The target was a type II toxin-antitoxin system PemK/MazF family toxin.

Target sequence: MQASGLEKLPTVLIVPLTSKLKAADFPFSFLIEPDQINNLDVASVALVFQLRAIDKRRLKTKIGKIGRKKGEILKRMLKDIMGI

Starting minibinder sequence: EDFRGIAVPPDGNIYAADSDDKEEREKIERNFQIAEEIKKRGGSKEEFKKINEKSIKEAKKVFRS

Here is the predicted structure of the unmutated complex.
């Protein structure tokens, strides 16, 4: 049984994005240019080293989706940083 | 608006996250400043892992459950 007195909420892992493009030079980060699938309005950097768990209810609006190539980069970096 | 992120795994969707979590936003910004310092002095990938180590360990548990 989960901890009583505290509801277990769905959690989601999230990788923050920043428009501070110099971050693309950090380890565990990669650049994402705007496209029709991701719907970003500015070039952004995925900060994989800032990976964190949050309550799913804090996700507000779906903006778009990363492409397959960047998705593969993300998966590889996630495995590296989590040691799996 | 101020904070966007990629939901993982496996969907790869980009979301606007709740910007009212001031404490979380401040942690992200402070960690960014630490990352800039490490980068300036030629620090290693291992030092970058340590910036956010507690959150990464928690994320690993969530990922495997």
């Amino acid at each position: 049984m989960q901890a009583s007195g505290l509801e277990k909420l769905p959690t989601v892992l999230i990788v923050p994005l920043t428009s501070k493009l110099k971050a693309a030079d950090f380890p565990f980060s990669f650049l994402i240019e705007p496209d029709q699938i991701n719907n970003l309005d500015v070039a952004s950097v995925a900060l994989v080293f800032q990976l964190r768990a949050i309550d799913k209810r804090r996700l507000k609006t779906k903006i778009g989706k990363i492409g397959r190539k960047k998705g593969e980069i993300l998966k590889r970096m996630l495995k590296d940083i989590m040691g799996i | 608006e101020d904070f966007r992120g990629i939901a993982v795994p496996p969907d790869g969707n980009i979301y606007a996250a709740d910007s009212d979590d001031k404490e979380e936003r401040e942690k992200i910004e402070r960690n960014f400043q630490i990352a800039e310092e490490i980068k300036k002095r030629g620090g290693s990938k291992e030092e970058f892992k340590k910036i956010n180590e507690k959150s990464i360990k928690e994320a690993k548990k969530v990922f495997r459950s």

All structures were predicted, and the binding outcomes were computed from them rather than measured.

## Trial 1: Ser55Gln, Ala59Gly and Lys60Arg

Together, Ser55Gln, Ala59Gly and Lys60Arg in the binder's second helix were predicted to diminish binding sharply. Ala59 had rested against target Leu13 and Leu51, while binder Lys60 had lain against target Met82 and hydrogen-bonded to its backbone. Neither replacement held a steady contact, and position 55 only grazed the target before and after. Losing this grip on a hydrophobic patch probably mattered, although no single edit could be blamed. The starting design remained the baseline.

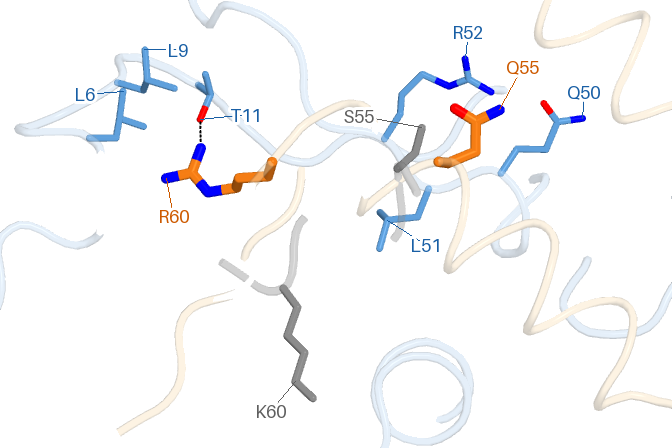
Lys60Arg and Ser55Gln near target Thr11, Gln50, Leu51 and Arg52, with the old binder overlaid on the new pose, old side chains in gray, new ones in orange and target residues in blue. The close-ups each come from a single predicted structure, whose polar contacts are dashed; the text follows the consensus of the predictions, so the two can differ.

## Trial 2: Tyr15Trp

Tyr15Trp, in the binder's second strand, was predicted to boost binding. Tyrosine had packed against target Leu59 and Lys62; tryptophan kept both and also reached target Lys60 and Thr61. Its larger ring system plausibly covered more of this stretch, where even the lysines offer nonpolar surface along their side chains. The edit joined the baseline.

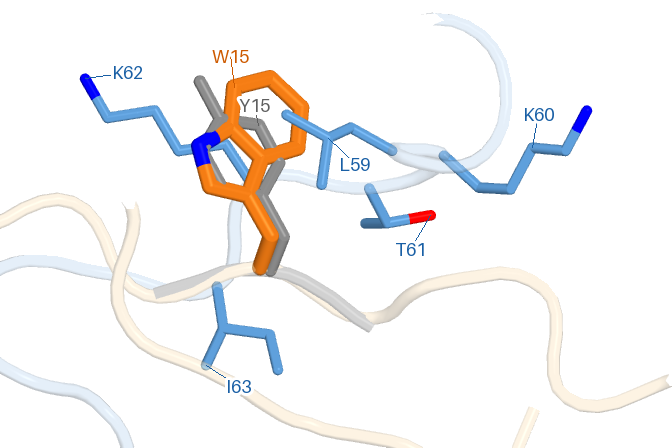
Tyr15Trp beside target Leu59, Lys60, Thr61, Lys62 and Ile63.

## Trial 3: Asn13Ser, Ile28Lys and Lys60Ala

Predicted binding diminished with the combination of Asn13Ser, Ile28Lys and Lys60Ala. In the second strand, Ser13 still met target Lys62. In the first helix, Lys28 gave up isoleucine's packing against target Arg52 for contacts with target Pro16, Thr18 and the Leu17 backbone. In the second helix, Ala60 stayed against target Met82 but lost the hydrogen bond.

Either that lost bond or a new positive charge near Arg52 could have been costly, but the trial did not separate them. None of the edits was kept.

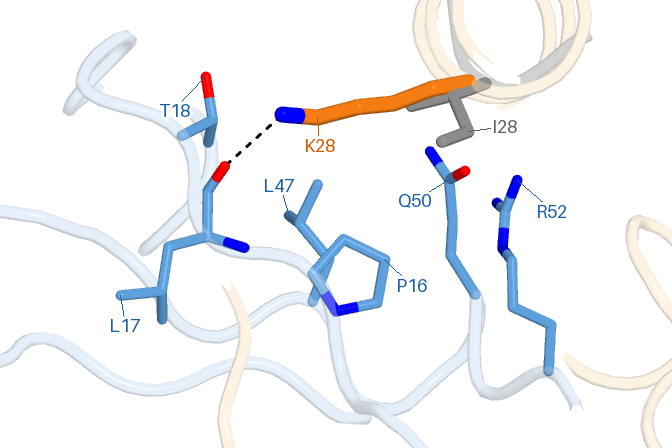
Ile28Lys among target Pro16, Leu17, Thr18, Gln50 and Arg52.

## Trial 4: Gly12Ile

At the start of the binder's second strand, Gly12Ile was predicted to diminish binding. Glycine had formed a backbone-to-backbone hydrogen bond with target Ile66, whereas isoleucine only packed against that residue. The branched side chain may have prevented the close approach or backbone shape that the bond required. Gly12 was retained.

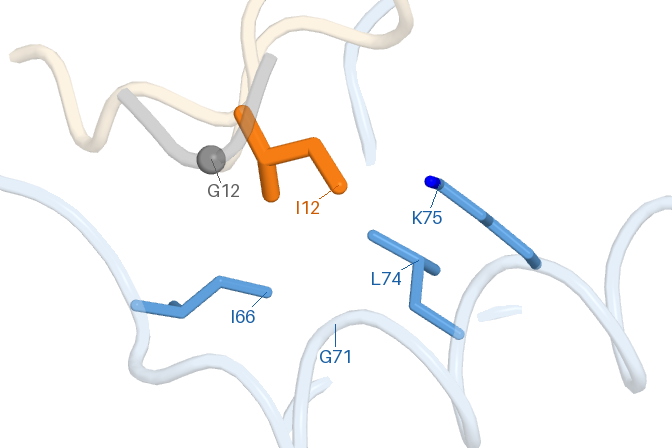
Gly12Ile near target Ile66, Gly71, Leu74 and Lys75.

## Trial 5: Asp11Trp

The binder loop edit Asp11Trp diminished predicted binding. Aspartate had only brushed target Lys65, while tryptophan settled against Lys75 and Leu78 on another part of the target. The added packing did not explain the decline, and the baseline kept Asp11.

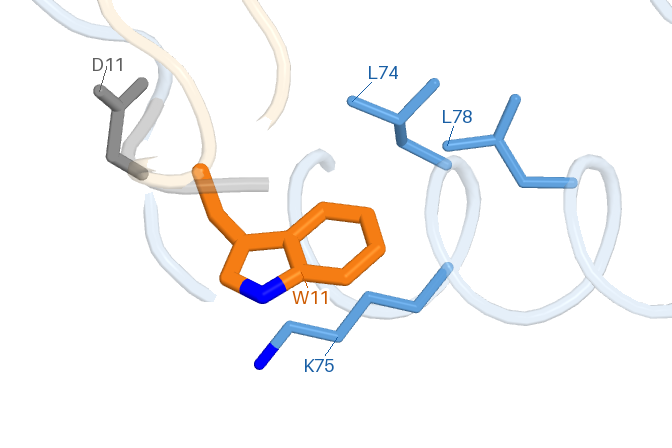
Asp11Trp beside target Leu74, Lys75 and Leu78.

## Trial 6: Phe48Leu

Phe48Leu, in the binder's second helix, was predicted to diminish binding greatly. Phenylalanine had spanned target Phe26, Pro27 and Phe28. Leucine kept Pro27 and picked up target Phe49, but lost the other two rings. Binder Phe32 also lost its contact with target Leu47, and binder Lys39 its hydrogen bond to the target Asp25 backbone. This ring-rich loop appeared to need a broad aromatic face that a smaller aliphatic side chain could not supply. The edit was dropped.

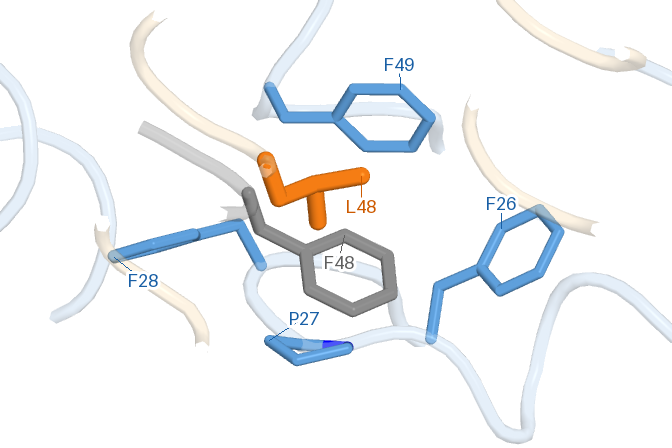
Phe48Leu among target Phe26, Pro27, Phe28 and Phe49.

## Trial 7: Phe3Val, Glu24Gln and Phe32Leu

As a set, Phe3Val, Glu24Gln and Phe32Leu were predicted to diminish binding. Near the binder's N-terminus, Val3 lost the contact that phenylalanine had made with target Ile14. In the first helix, neutral Gln24 still lay against target Arg52 but lacked the salt bridge to target Arg58. Leu32 kept target Phe26 and Leu47 while losing Lys20 and Ala23. Each edit removed an interaction, so any could have contributed, and the baseline was unchanged.

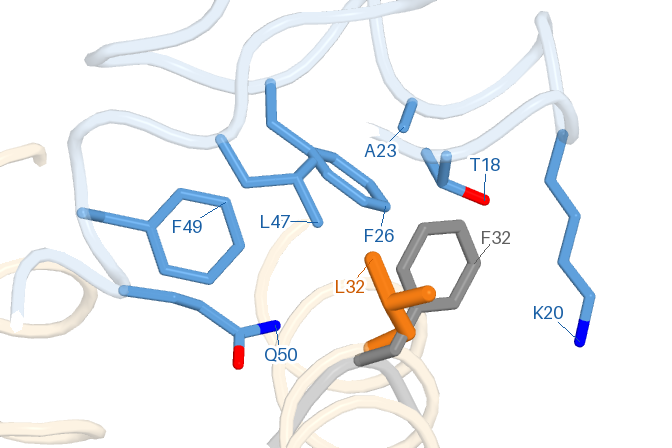
Phe32Leu near target Lys20, Ala23, Phe26 and Leu47.

## Trial 8: Ala59Val

On its own, Ala59Val was predicted to diminish binding severely. Valine kept alanine's contacts with target Leu13 and Leu51 and added Arg52 and Met82. Its neighbors in the second helix, however, lost their hold on Met82: binder Ile56 no longer packed against it, and binder Lys60 no longer bonded to its backbone. The likely cause was crowding, with the extra methyl groups displacing a closely fitted helix. Ala59 stayed.

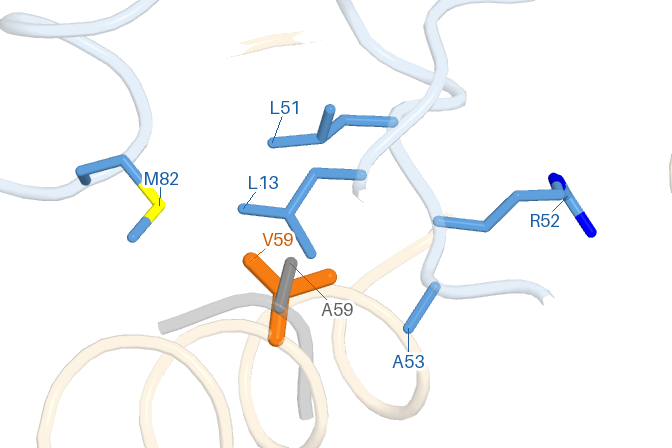
Ala59Val among target Leu13, Leu51, Arg52, Ala53 and Met82.

## Trial 9: Phe3Ile

With Phe3Ile in the binder's N-terminal loop, predicted binding diminished. Like valine before it, isoleucine made no lasting contact where phenylalanine had touched target Ile14. Both results suggested that this position needed the reach or flat shape of the ring as well as hydrophobicity. The edit was not carried forward.

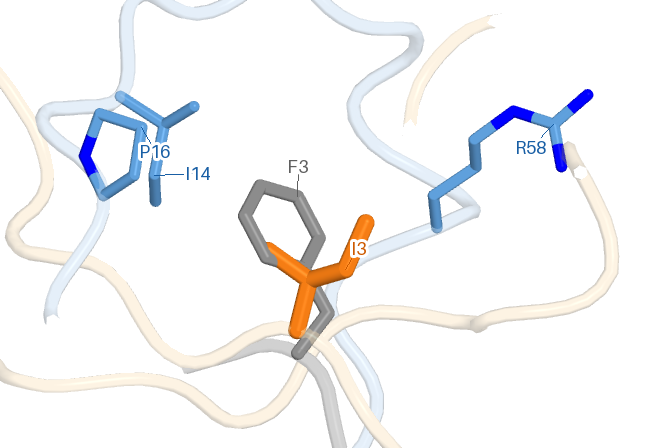
Phe3Ile near target Ile14, Pro16 and Arg58.

## Trial 10: Pro9Thr, Ala16Lys and Ala17Leu

Pro9Thr, Ala16Lys and Ala17Leu, in the binder's two strands, were jointly predicted to boost binding. Thr9 reached target Leu59, where proline had had no stable partner. Binder Leu17 packed against target Ile54, Arg58 and Leu59, whereas alanine had only skimmed the surface. Lys16 preserved alanine's backbone bonds to target Lys60 and Thr61 and its contact with Ile63.

The first strand also shifted its pairing, as binder Ile6 took over from Arg4 both the backbone bond to target Leu17 and the packing against target Ile63. Fuller burial around Leu59 and the new pairing were plausible sources of the gain, though no edit was tested alone. All three entered the baseline.

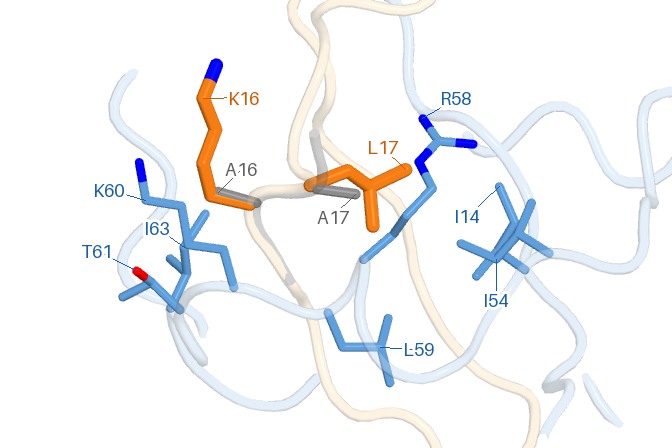
Ala16Lys and Ala17Leu beside target Ile54, Arg58, Leu59, Lys60, Thr61 and Ile63.

## Trial 11: Ile6Leu

Ile6Leu, in the binder's first strand, left predicted binding about the same. Leucine lost isoleucine's contact with target Ile63 but kept both the packing and the backbone bond with target Leu17. With the strand pairing intact, the exact branching of this hydrophobic side chain seemed to matter little. The baseline kept Ile6.

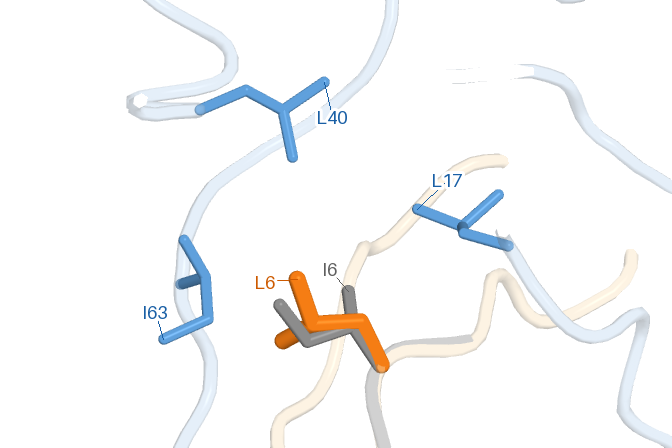
Ile6Leu near target Leu17, Leu40 and Ile63.

## Trial 12: Ala59Lys

Ala59Lys was predicted to diminish binding by a wide margin. Lysine retained the contacts with target Leu13 and Leu51, reached target Arg52 and hydrogen-bonded to the Leu51 backbone. Elsewhere, binder Asn31 lost its hydrogen bond to target Gln50, and binder Asn52 its packing there. As with valine, local gains came with losses elsewhere, suggesting a site too tight for more than alanine. Placing a charge between leucines may have added to the cost. The edit was discarded.

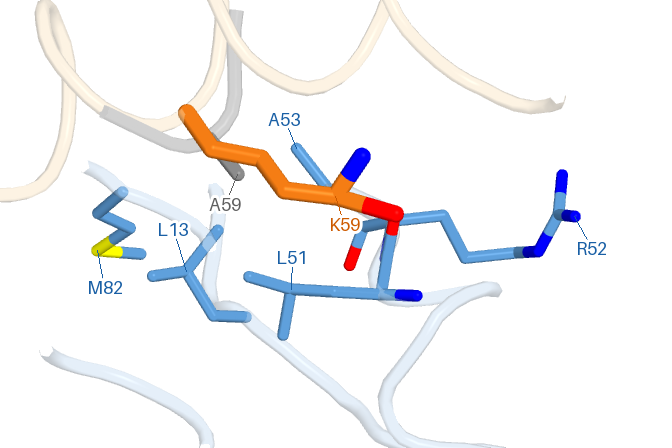
Ala59Lys among target Leu13, Leu51, Arg52, Ala53 and Met82.

## Trial 13: Glu26Ala

Glu26Ala, in the binder's first helix, made no appreciable difference to predicted binding. Neither side chain engaged the target steadily, which was consistent with a position outside the interface. Glu26 remained in the baseline.

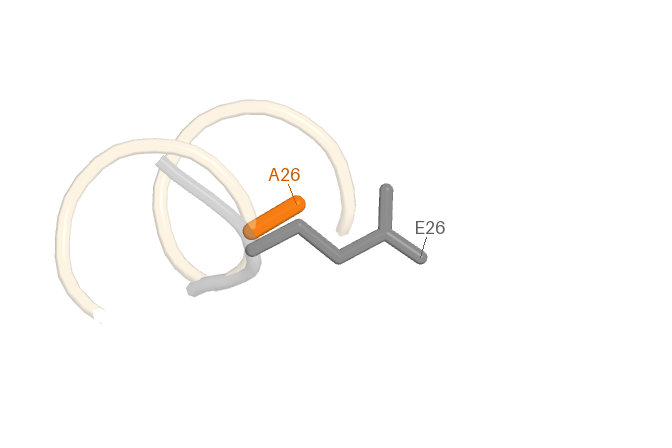
Glu26Ala on the binder, with no target residue near enough to be drawn.

## Trial 14: Phe32Tyr

Predicted binding held level with Phe32Tyr in the binder's first helix. Both rings lay against target Lys20, Ala23, Phe26 and Leu47. The added hydroxyl apparently fitted without contributing anything, and the edit was not adopted.

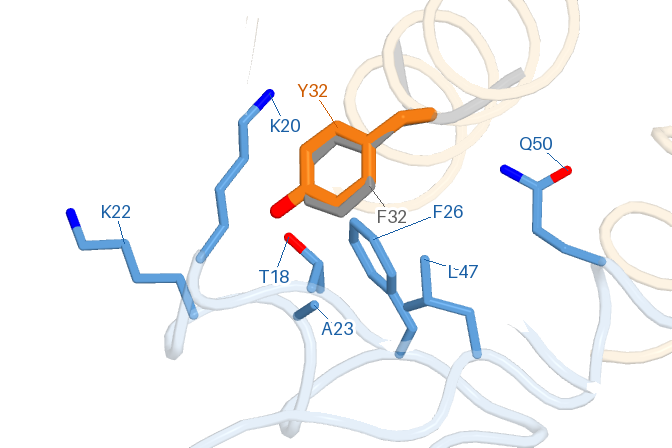
Phe32Tyr beside target Lys20, Lys22, Ala23, Phe26 and Leu47.

## Trial 15: Phe48Tyr

Phe48Tyr was predicted to leave binding essentially unchanged. Tyrosine lost the contact with target Phe49 that phenylalanine made in this baseline, but still covered target Phe26, Pro27 and Phe28. Since leucine had touched Phe49 and still fared much worse, aromatic coverage of that three-residue stretch seemed to be the important feature. The binder kept Phe48.

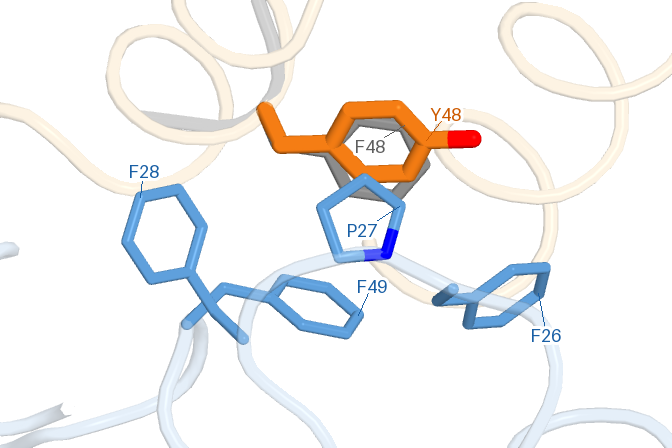
Phe48Tyr among target Phe26, Pro27, Phe28 and Phe49.

## Trial 16: Ile6Leu, Asp11Lys and Phe48Tyr

Combining Ile6Leu, Asp11Lys and Phe48Tyr had little net effect on predicted binding. Binder Leu6 and Tyr48 behaved as they had alone, giving up target Ile63 and Phe49, respectively. Lys11 preserved aspartate's hydrogen bond to target Lys65. That bond used the binder's backbone, which may explain why reversing the side chain's charge was tolerated. The baseline stood.

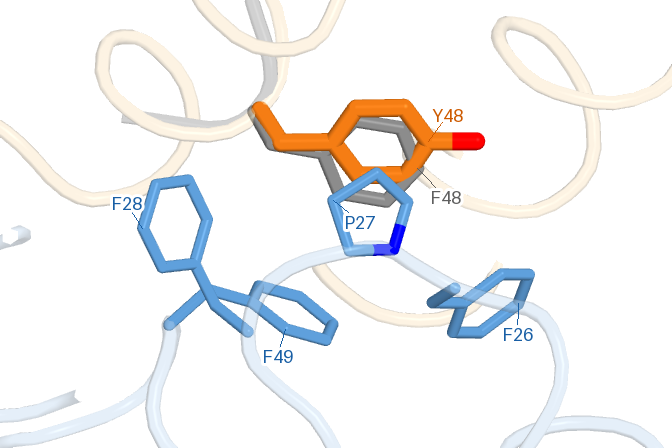
Phe48Tyr in the combined variant, beside target Phe26, Pro27, Phe28 and Phe49.

## Trial 17: Ile14Leu, Phe32Tyr and Lys39Phe

The binder edits Ile14Leu, Phe32Tyr and Lys39Phe were together predicted neither to boost nor to diminish binding appreciably. In the second strand, Leu14 kept the backbone bonds to target Ile63 and Gly64 but stopped packing against them. It touched target Leu17 instead, while staying against Asn38, Leu40 and Ile66.

In the first helix, Tyr32 matched phenylalanine's contacts. Phe39 remained against target Asp25 and Phe26, exchanging lysine's hydrogen bond to the Asp25 backbone for contact with target Pro27. These exchanges may have been minor or may have offset one another. None was kept.

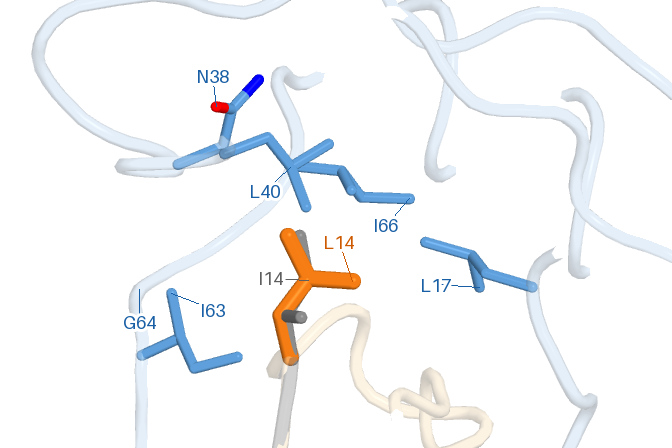
Ile14Leu among target Leu17, Asn38, Leu40, Ile63, Gly64 and Ile66.

## Trial 18: Ala7Val

After Ala7Val in the binder's first strand, predicted binding was much as before. Both residues sat against target Ile14, so the extra bulk seemed to find room but no new partner. Ala7 was retained.

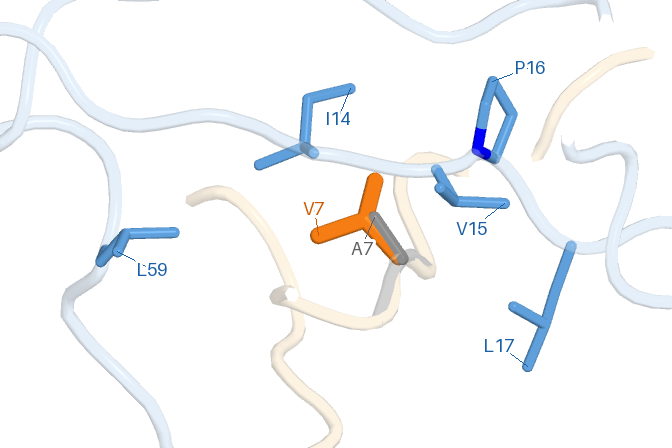
Ala7Val near target Ile14, Val15, Pro16, Leu17 and Leu59.

## The best design and what the predictions favored

The best design came from trial 10 and carried Pro9Thr, Tyr15Trp, Ala16Lys and Ala17Leu. Together these edits were predicted to boost binding greatly over the start, and the interface was modelled with confidence.

Final sequence: EDFRGIAVTPDGNIWKLDSDDKEEREKIERNFQIAEEIKKRGGSKEEFKKINEKSIKEAKKVFRS

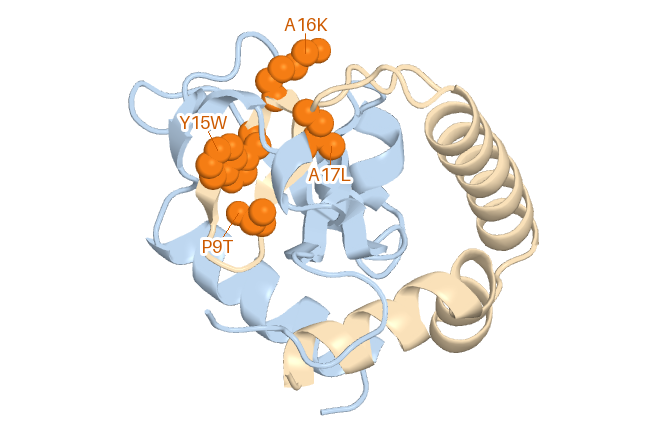
The whole final complex, with the target in pale blue, the binder in pale orange and the side chains changed from the start as orange spheres.

The predictions favored a binder whose strands paired with the target's backbone. Binder Ile6 and Val8 bonded to target Leu17 and Val15, while binder positions 12, 14, 16 and 18 followed the target from Ile66 back to Arg58. Both gains came with added packing in the stretch around target Leu59. Tryptophan at binder position 15 was supported on its own, and binder Thr9, Lys16 and Leu17 only as a group.

On the binder's helices, the predictions favored an aromatic ring at position 48 against target Phe26, Pro27 and Phe28, and a small alanine at position 59 against target Leu13 and Leu51. Phenylalanine and tyrosine served about equally at binder positions 32 and 48. Conservative hydrophobic edits at positions 6 and 7 were tolerated but brought no gain.

The binder edits most clearly disfavored were leucine at position 48 and valine or lysine at 59, followed by isoleucine in place of Phe3 or Gly12 and tryptophan at 11. Glycine at 59, leucine at 32, lysine at 28 and replacements of Glu24 or Lys60 were suspect, but appeared only in combinations. Added bulk often made new contacts while diminishing predicted binding, so the predictions favored adding it around target Leu59 while keeping binder Gly12 and Ala59 small.